Side-chain preferences of a minibinder against a YgiT-type zinc finger protein

A strand tyrosine with two glutamates nearby was the most distinctive residue of the binding site on the target, a bacterial YgiT-type zinc finger protein. Loops and a partly hydrophobic helix completed the site, which faced a helical minibinder of 94 residues. All structures and binding outcomes described here were computed, and none was measured experimentally.

The target sequence was: MKHICPNCEKITNVQHIKTDEDITIKGKRINVPVEYYRCLECGGEFDDPKSNHDPLAIAYKEYRRSHATGPV

The starting binder was: MSFDEFFREIEESLKKASGKSSDRVRKLIRKISRFAESLRKSNKNVSSLSAEEAARMLVSFLKENGLMRVFRKALQNAGGPPEVAEEILRALAQ

Folding the sequences together gives this model.
């Protein structure tokens, strides 16, 4: 499939990747689903700009849910 | 922390990461620097904005350009200042 690679700054062939990753928030590992492209020309990884899926946001919200006591 | 301090700290943190990394991180730094400069040119009062507002603008820019993954990985490698990381996380949570 083809997408604009932000590193190559042109349309390239890309691999679509769906997997799970551990994202560390304030020392805690949080496993979240991730979806991204890998450019087959430079190996750079990037997001679909049209996607609502943001793994860092998901990880942070889960971190806050699991560890949050609101500071007073 | 101010708008200008926020972007200065981001760029410095990413430059540390670029010492072991590829062209991708250097291009990321350039894109962030150009974005910050374009904001300064388009808004006379940008220097009065907070780091929280700057972080929201940066996150929006990164998402629109597919750069969130490169940014996250580069910042994690750099071990950037806790204040900057916290502002980014806060921007993501709304």
């Amino acid at each position: 499939m083809k997408h604009i690679c932000p590193n190559c700054e042109k349309i390239t062939n890309v691999q679509h990747i769906k997997t799970d990753e551990d994202i560390t928030i304030k020392g805690k590992r949080i496993n979240v689903p991730v979806e991204y492209y890998r450019c087959l020309e430079c190996g750079g990884e990037f997001d679909d700009p049209k996607s609502n899926h943001d793994p860092l946001a998901i990880a942070y919200k889960e971190y806050r849910r699991s560890h949050a006591t609101g500071p007073v | 922390m101010s708008f200008d301090e926020f972007f200065r700290e981001i760029e410095e943190s990413l430059k540390k990461a670029s010492g072991k990394s590829s062209d991708r991180v250097r291009k990321l730094i350039r894109k962030i620097s150009r974005f910050a400069e374009s904001l300064r040119k388009s808004n006379k009062n940008v220097s009065s904005l907070s780091a929280e507002e700057a972080a929201r603008m940066l996150v929006s820019f990164l998402k629109e350009n597919g750069l969130m993954r490169v940014f996250r990985k580069a910042l994690q490698n750099a071990g950037g200042p806790p204040e900057v990381a916290e502002e980014i996380l806060r921007a993501l949570a709304q």

Each step introduced three mutations into the running best, initially the starting binder. Mutated residues always belonged to the binder, and their contact partners to the target.

The first step was M68H+R69I+L89V. Binder Arg69 had formed salt bridges with target Glu21 and Glu45 and a hydrogen bond with Tyr36. The Met68 backbone had bonded to Asp47, and Leu89 had rested against Ile25, Leu56 and Tyr60. The predicted effect on binding was a reduction. His68 bonded to Asp47, but Ile69 lost both salt bridges and Val89 made no lasting contact. Either loss could have been responsible.

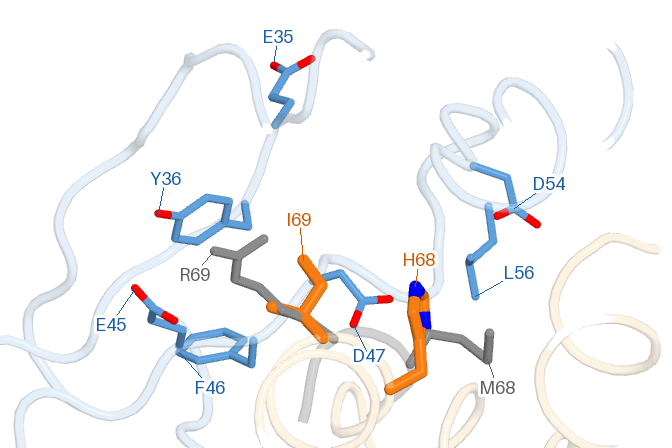
R69I and M68H near target Tyr36, Glu45 and Asp47, with old side chains gray, new ones orange and target residues blue. Throughout, dashed lines are the polar contacts of just the one model drawn; the description keeps to bonds found in a majority of the models.

In R24Q+K31R+R40K, Arg24 had touched target Asn7, Gly44 and the Cys42 backbone, Lys31 had engaged Glu9 and the Pro6 backbone, and Arg40 had no regular partner. The step was expected to leave binding about as it was. The Cys42 hydrogen bond and Glu9 salt bridge disappeared, suggesting that neither was essential.

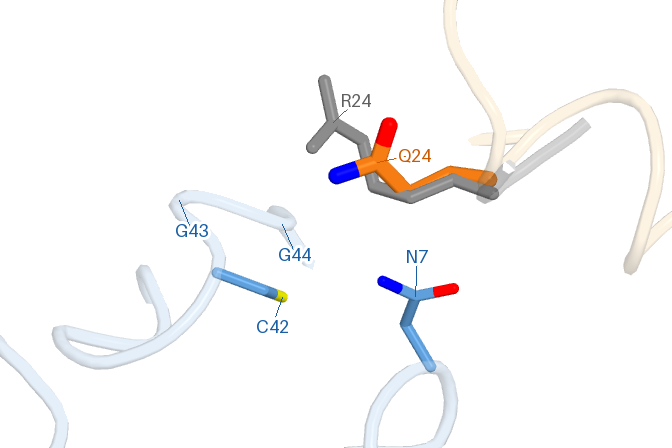
R24Q beside target Asn7, Cys42 and Gly44.

N65R+L92Y+A93L changed peripheral Asn65 and two residues facing the target helix, Leu92 on Leu56 and Ala57, and Ala93 on Tyr60. This sequence bound with roughly unchanged tightness in the model. Tyr92 added a hydrogen bond to Asp54 and Leu93 reached Arg64, so extra contacts did not guarantee a gain.

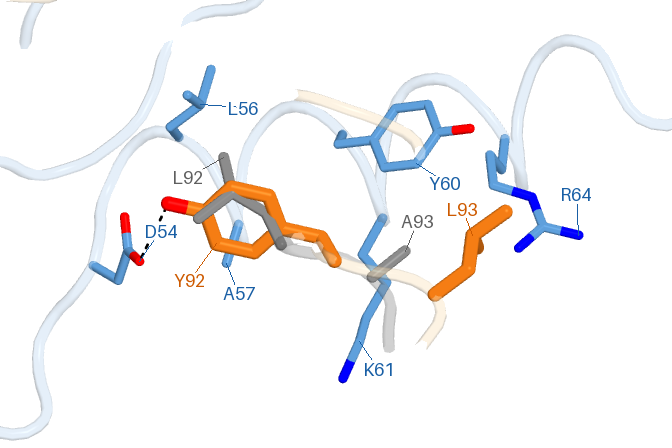
L92Y and A93L with target Asp54, Leu56, Tyr60 and Arg64.

L67K+V70Y+L92A altered Leu92 again, along with Leu67 on target Pro6 and Val70, which grazed Glu45. With these mutations, the prediction was looser binding. Ala92 kept Leu56 but lost Ala57, and binder Arg24 and Lys27 lost hydrogen bonds to the target backbone. Reduced hydrophobic burial, at position 92 or from placing lysine against Pro6, was a plausible cause.

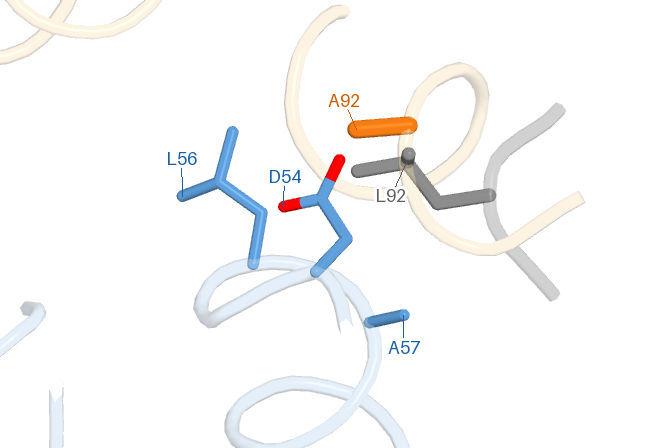
L92A opposite target Leu56 and Ala57.

K31Q+V70A+L92V revisited Lys31 by target Pro6 and Glu9, Val70 by Glu45, and Leu92 on the helix. The computed effect, judged against the running best, was an improvement, and all three mutations were carried forward. Val92 retained both Leu56 and Ala57, Gln31 kept the Pro6 bond, and binder Lys27 took over the Glu9 salt bridge. Compact valine may have fitted better, although its contribution was not isolated.

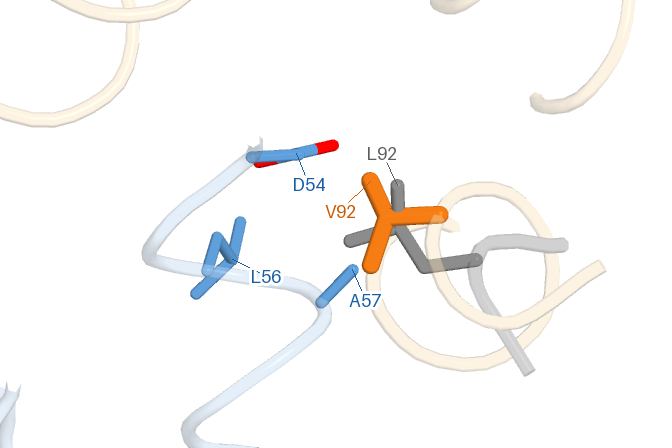
L92V opposite target Leu56 and Ala57.

R34M+R69N+R90Y replaced Arg69, between the target glutamates, and two arginines that only brushed Glu9 and Tyr60. It was expected to weaken binding greatly. Asn69 bonded to Asp47 but reached neither glutamate. Binder Lys73 paired with Glu45, apparently an inadequate substitute.

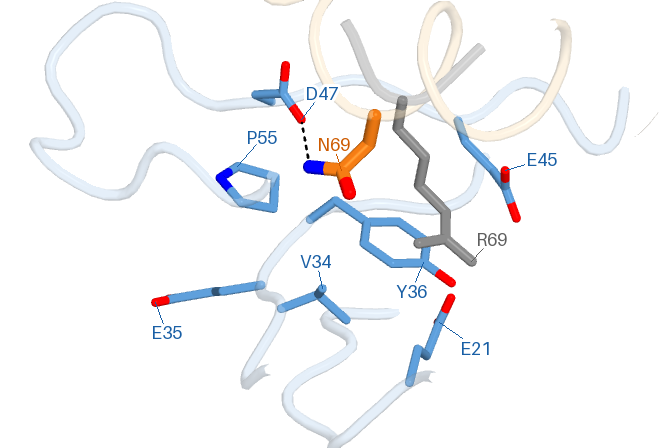
R69N among target Glu21, Tyr36, Glu45 and Asp47.

E64D+R69I+E86I replaced the same arginine, together with Glu64, marginally near target Pro49, and Glu86, paired with Lys26. The modelled sequence bound more loosely. Ile69 lay against Tyr36, Glu45 and Phe46, while Ile86 scarcely met Lys26. Nonpolar contact probably could not repay the lost charge pairs.

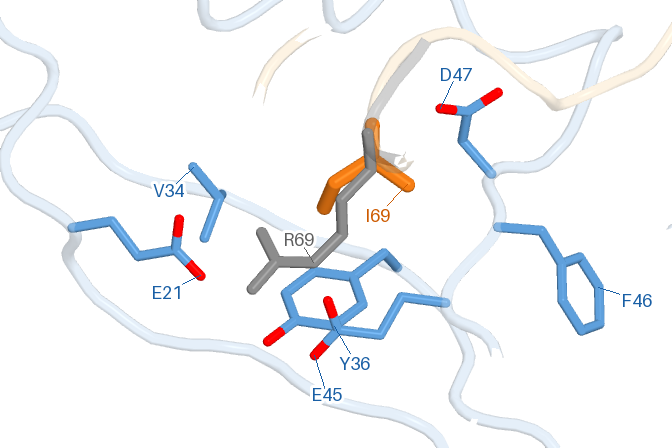
R69I with target Tyr36, Glu45 and Phe46.

R24Q+K63R+A70V involved Arg24 on the target loop around Cys42, Lys63 paired with Asp54, and Ala70 at the edge of Glu45. The prediction was essentially steady binding. Arg63 preserved the salt bridge and Gln24 found the Glu45 backbone, a seemingly even exchange.

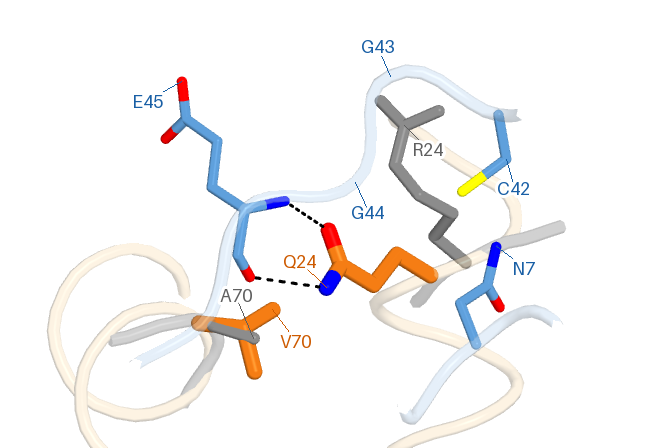
R24Q and A70V near target Asn7, Gly44 and Glu45.

R24Q+E64M+V92L changed Arg24 at that loop, Glu64 near target Pro49, and Val92 on Leu56 and Ala57. The predicted effect was a reduction in binding. Leu92 touched the same partners, but binder Lys27 lost Glu9 and Gln31 lost its Pro6 bond. Since R24Q had appeared in two neutral steps, suspicion fell more on the other mutations.

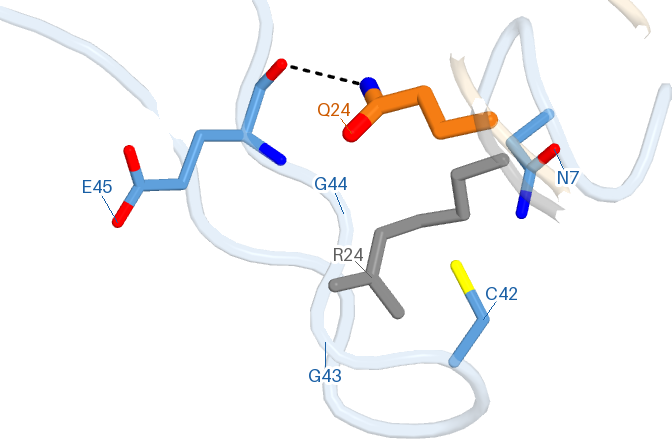
R24Q with target Asn7, Cys42 and Glu45.

R69Q+Q76L+A93P replaced the glutamate-bridging Arg69, the unengaged Gln76, and Ala93 on target Tyr60. It was expected to weaken binding severely. Leu76 gained Leu56, but Gln69 formed no salt bridges and Pro93 left Tyr60. The missing charge and proline's poor fit in helices were both likely contributors.

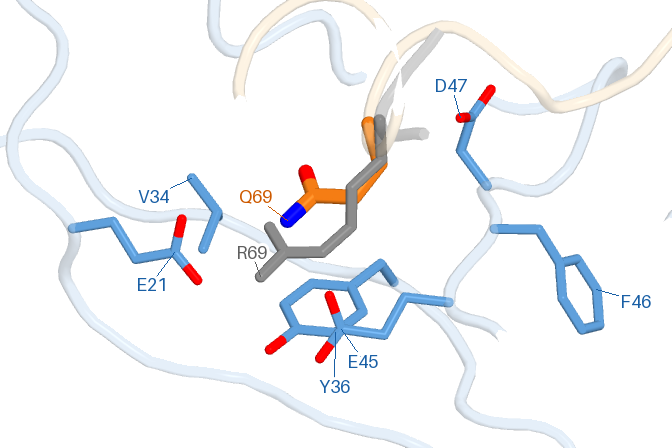
R69Q with target Glu21, Tyr36 and Phe46.

R24Y+R69Y+R90E exchanged the arginines at the target's Cys42 loop, its glutamate pair and the fringe of Tyr60. This sequence was computed to bind more loosely. Tyr69 hydrogen-bonded to Glu21, and Glu90 engaged Tyr60 and Arg64. Even so, a neutral hydroxyl probably served two carboxylates less well than arginine had.

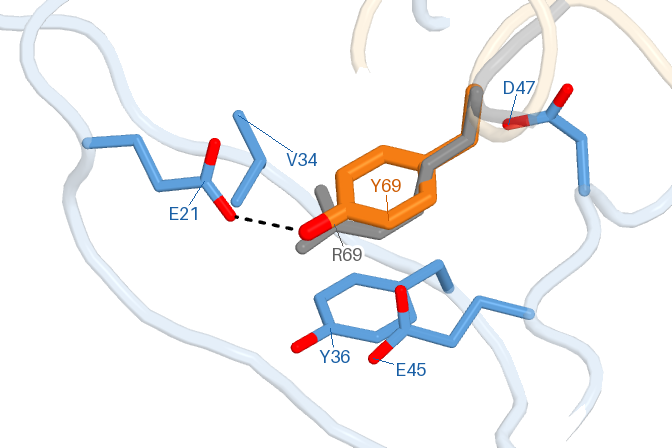
R69Y among target Glu21, Tyr36 and Glu45.

L67F+E86L+L89I altered Leu67 on target Pro6, Glu86 on Lys26, and Leu89 among Ile25, Leu56 and Tyr60. Looser binding was predicted. Phe67 kept Pro6, but Leu86 lost the salt bridge and Ile89 lost Leu56. As with valine earlier, branching near the backbone may have suited position 89 poorly.

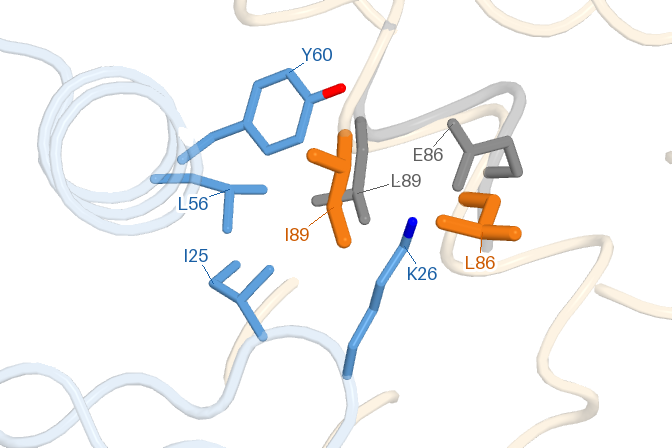
L89I and E86L with target Ile25, Lys26, Leu56 and Tyr60.

I29V+R30K+L75M changed three residues without persistent target contacts. The modelled effect on binding was an improvement, and this became the running best. The new residues also stayed clear of the target, so contacts did not explain the gain.

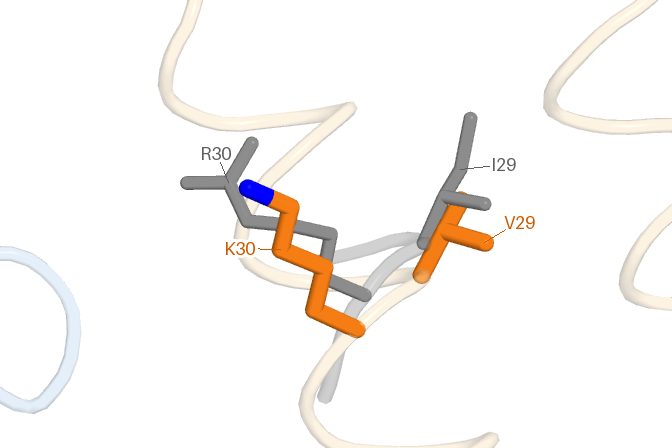
I29V and R30K, with no target residue close enough to draw.

M57L+A85E+A93L combined two noncontacting positions with Ala93, which touched only target Tyr60. It was expected to improve binding and was retained. Leu93 spread across Ala57, Tyr60, Lys61 and Arg64, while Glu85 skimmed Thr24 and Lys26. Fuller coverage of the helix probably helped, though perhaps only in context, since A93L had appeared with binder Tyr92 in a neutral step.

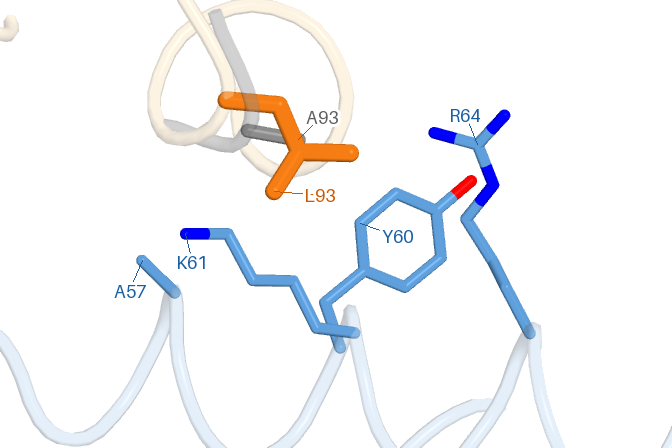
A93L against target Ala57, Tyr60, Lys61 and Arg64.

In Q31I+M68K+R72I, Gln31 had bonded to target Pro6 and Met68 to Asp47, while Arg72 had paired with Glu21 and lain across Ile23 and Leu56. The sequence bound more loosely in the prediction. Ile72 kept only Leu56, Ile31 lost Pro6, and Lys68 took the Asp54 salt bridge from binder Lys63. The lost polar contacts may have outweighed new backbone bonds elsewhere.

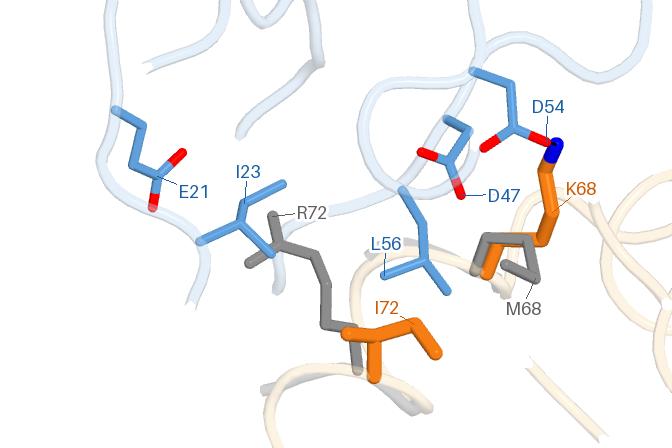
M68K and R72I near target Glu21, Ile23, Asp54 and Leu56.

D23Y+R72W+V92M replaced Asp23, faintly touching target Asn7, Arg72 at Glu21, and Val92 on the helix. The computed result was looser binding. Trp72 reached Ile25 and the Thr24 backbone but gave up Glu21, and Met92 lost Ala57. Bulk apparently did not compensate for charge or fit.

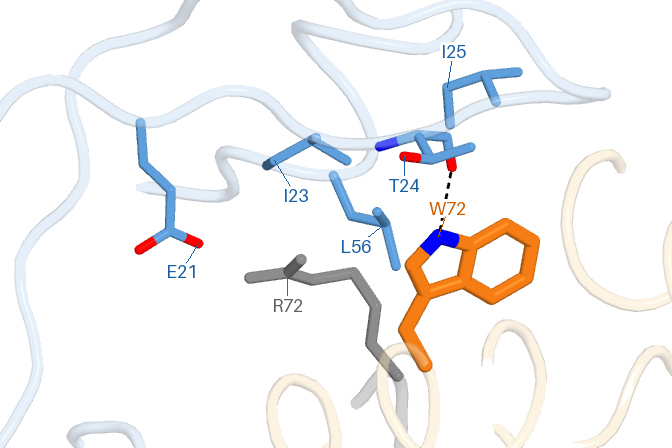
R72W with target Glu21, Thr24, Ile25 and Leu56.

R24Q+S42T+L93E changed Arg24 at the target's Cys42 loop, noncontacting Ser42, and Leu93 on the helix. The predicted effect on binding was a reduction. Glu93 paired with Arg64 and kept Tyr60 but lost Ala57 and Lys61, suggesting that nonpolar coverage mattered more here than a salt bridge.

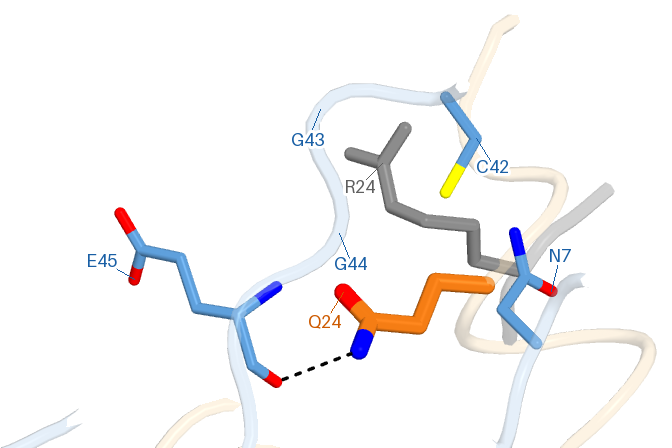
R24Q beside target Asn7, Gly44 and Glu45.

M75L+V92L+L93A restored the starting residues in place of noncontacting Met75 and helix-facing Val92 and Leu93. It was expected to weaken binding sharply. Leu92 kept target Leu56 and Ala57, but Ala93 reached only Tyr60. Lost helix coverage probably contributed, though each reversal undid part of a different earlier improvement.

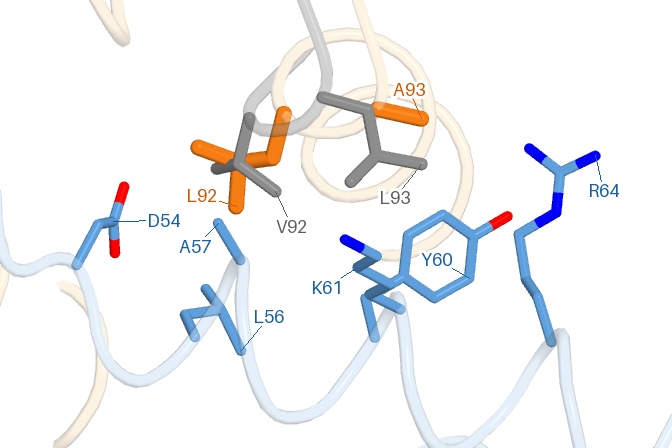
L93A and V92L with target Leu56, Ala57, Tyr60 and Arg64.

The best design overall therefore carried K31Q+V70A+L92V, I29V+R30K+L75M and M57L+A85E+A93L. It was predicted to bind far better than the start, with a confidently modelled interface.

Its sequence was: MSFDEFFREIEESLKKASGKSSDRVRKLVKQISRFAESLRKSNKNVSSLSAEEAARLLVSFLKENGLMRAFRKAMQNAGGPPEVEEEILRAVLQ

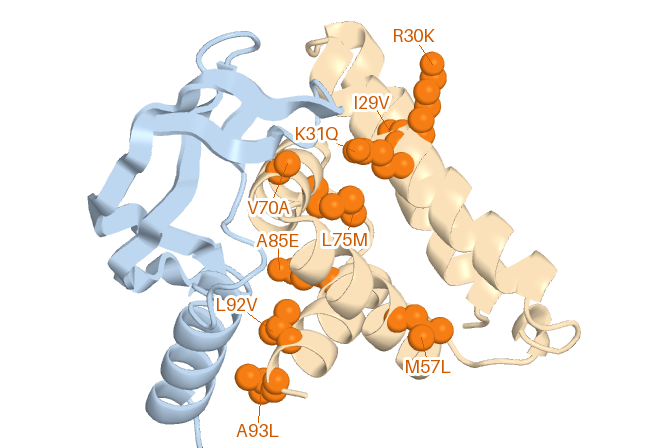
The final complex, with the target pale blue, the binder pale orange and side chains differing from the start as orange spheres.

The predictions favored a binder with arginine at position 69, spanning target Glu21, Tyr36 and Glu45, and another at 72, joining Glu21 to the hydrophobic Ile23 and Leu56. Every sequence replacing either fared worse, as did those removing binder Glu86 from target Lys26, although no mutation was tested alone. Against the target helix, the favored binder residues were leucine at 89, compact valine at 92 and leucine at 93. Backbone hydrogen bonds to target Asp47 and binder Leu67 on Pro6 supported the interface, while binder positions 24, 31 and 63 tolerated some polar alternatives. The predictions argued against neutral residues at 69 or 72, beta-branched residues at 89, and alanine, proline or glutamate in place of leucine at 93.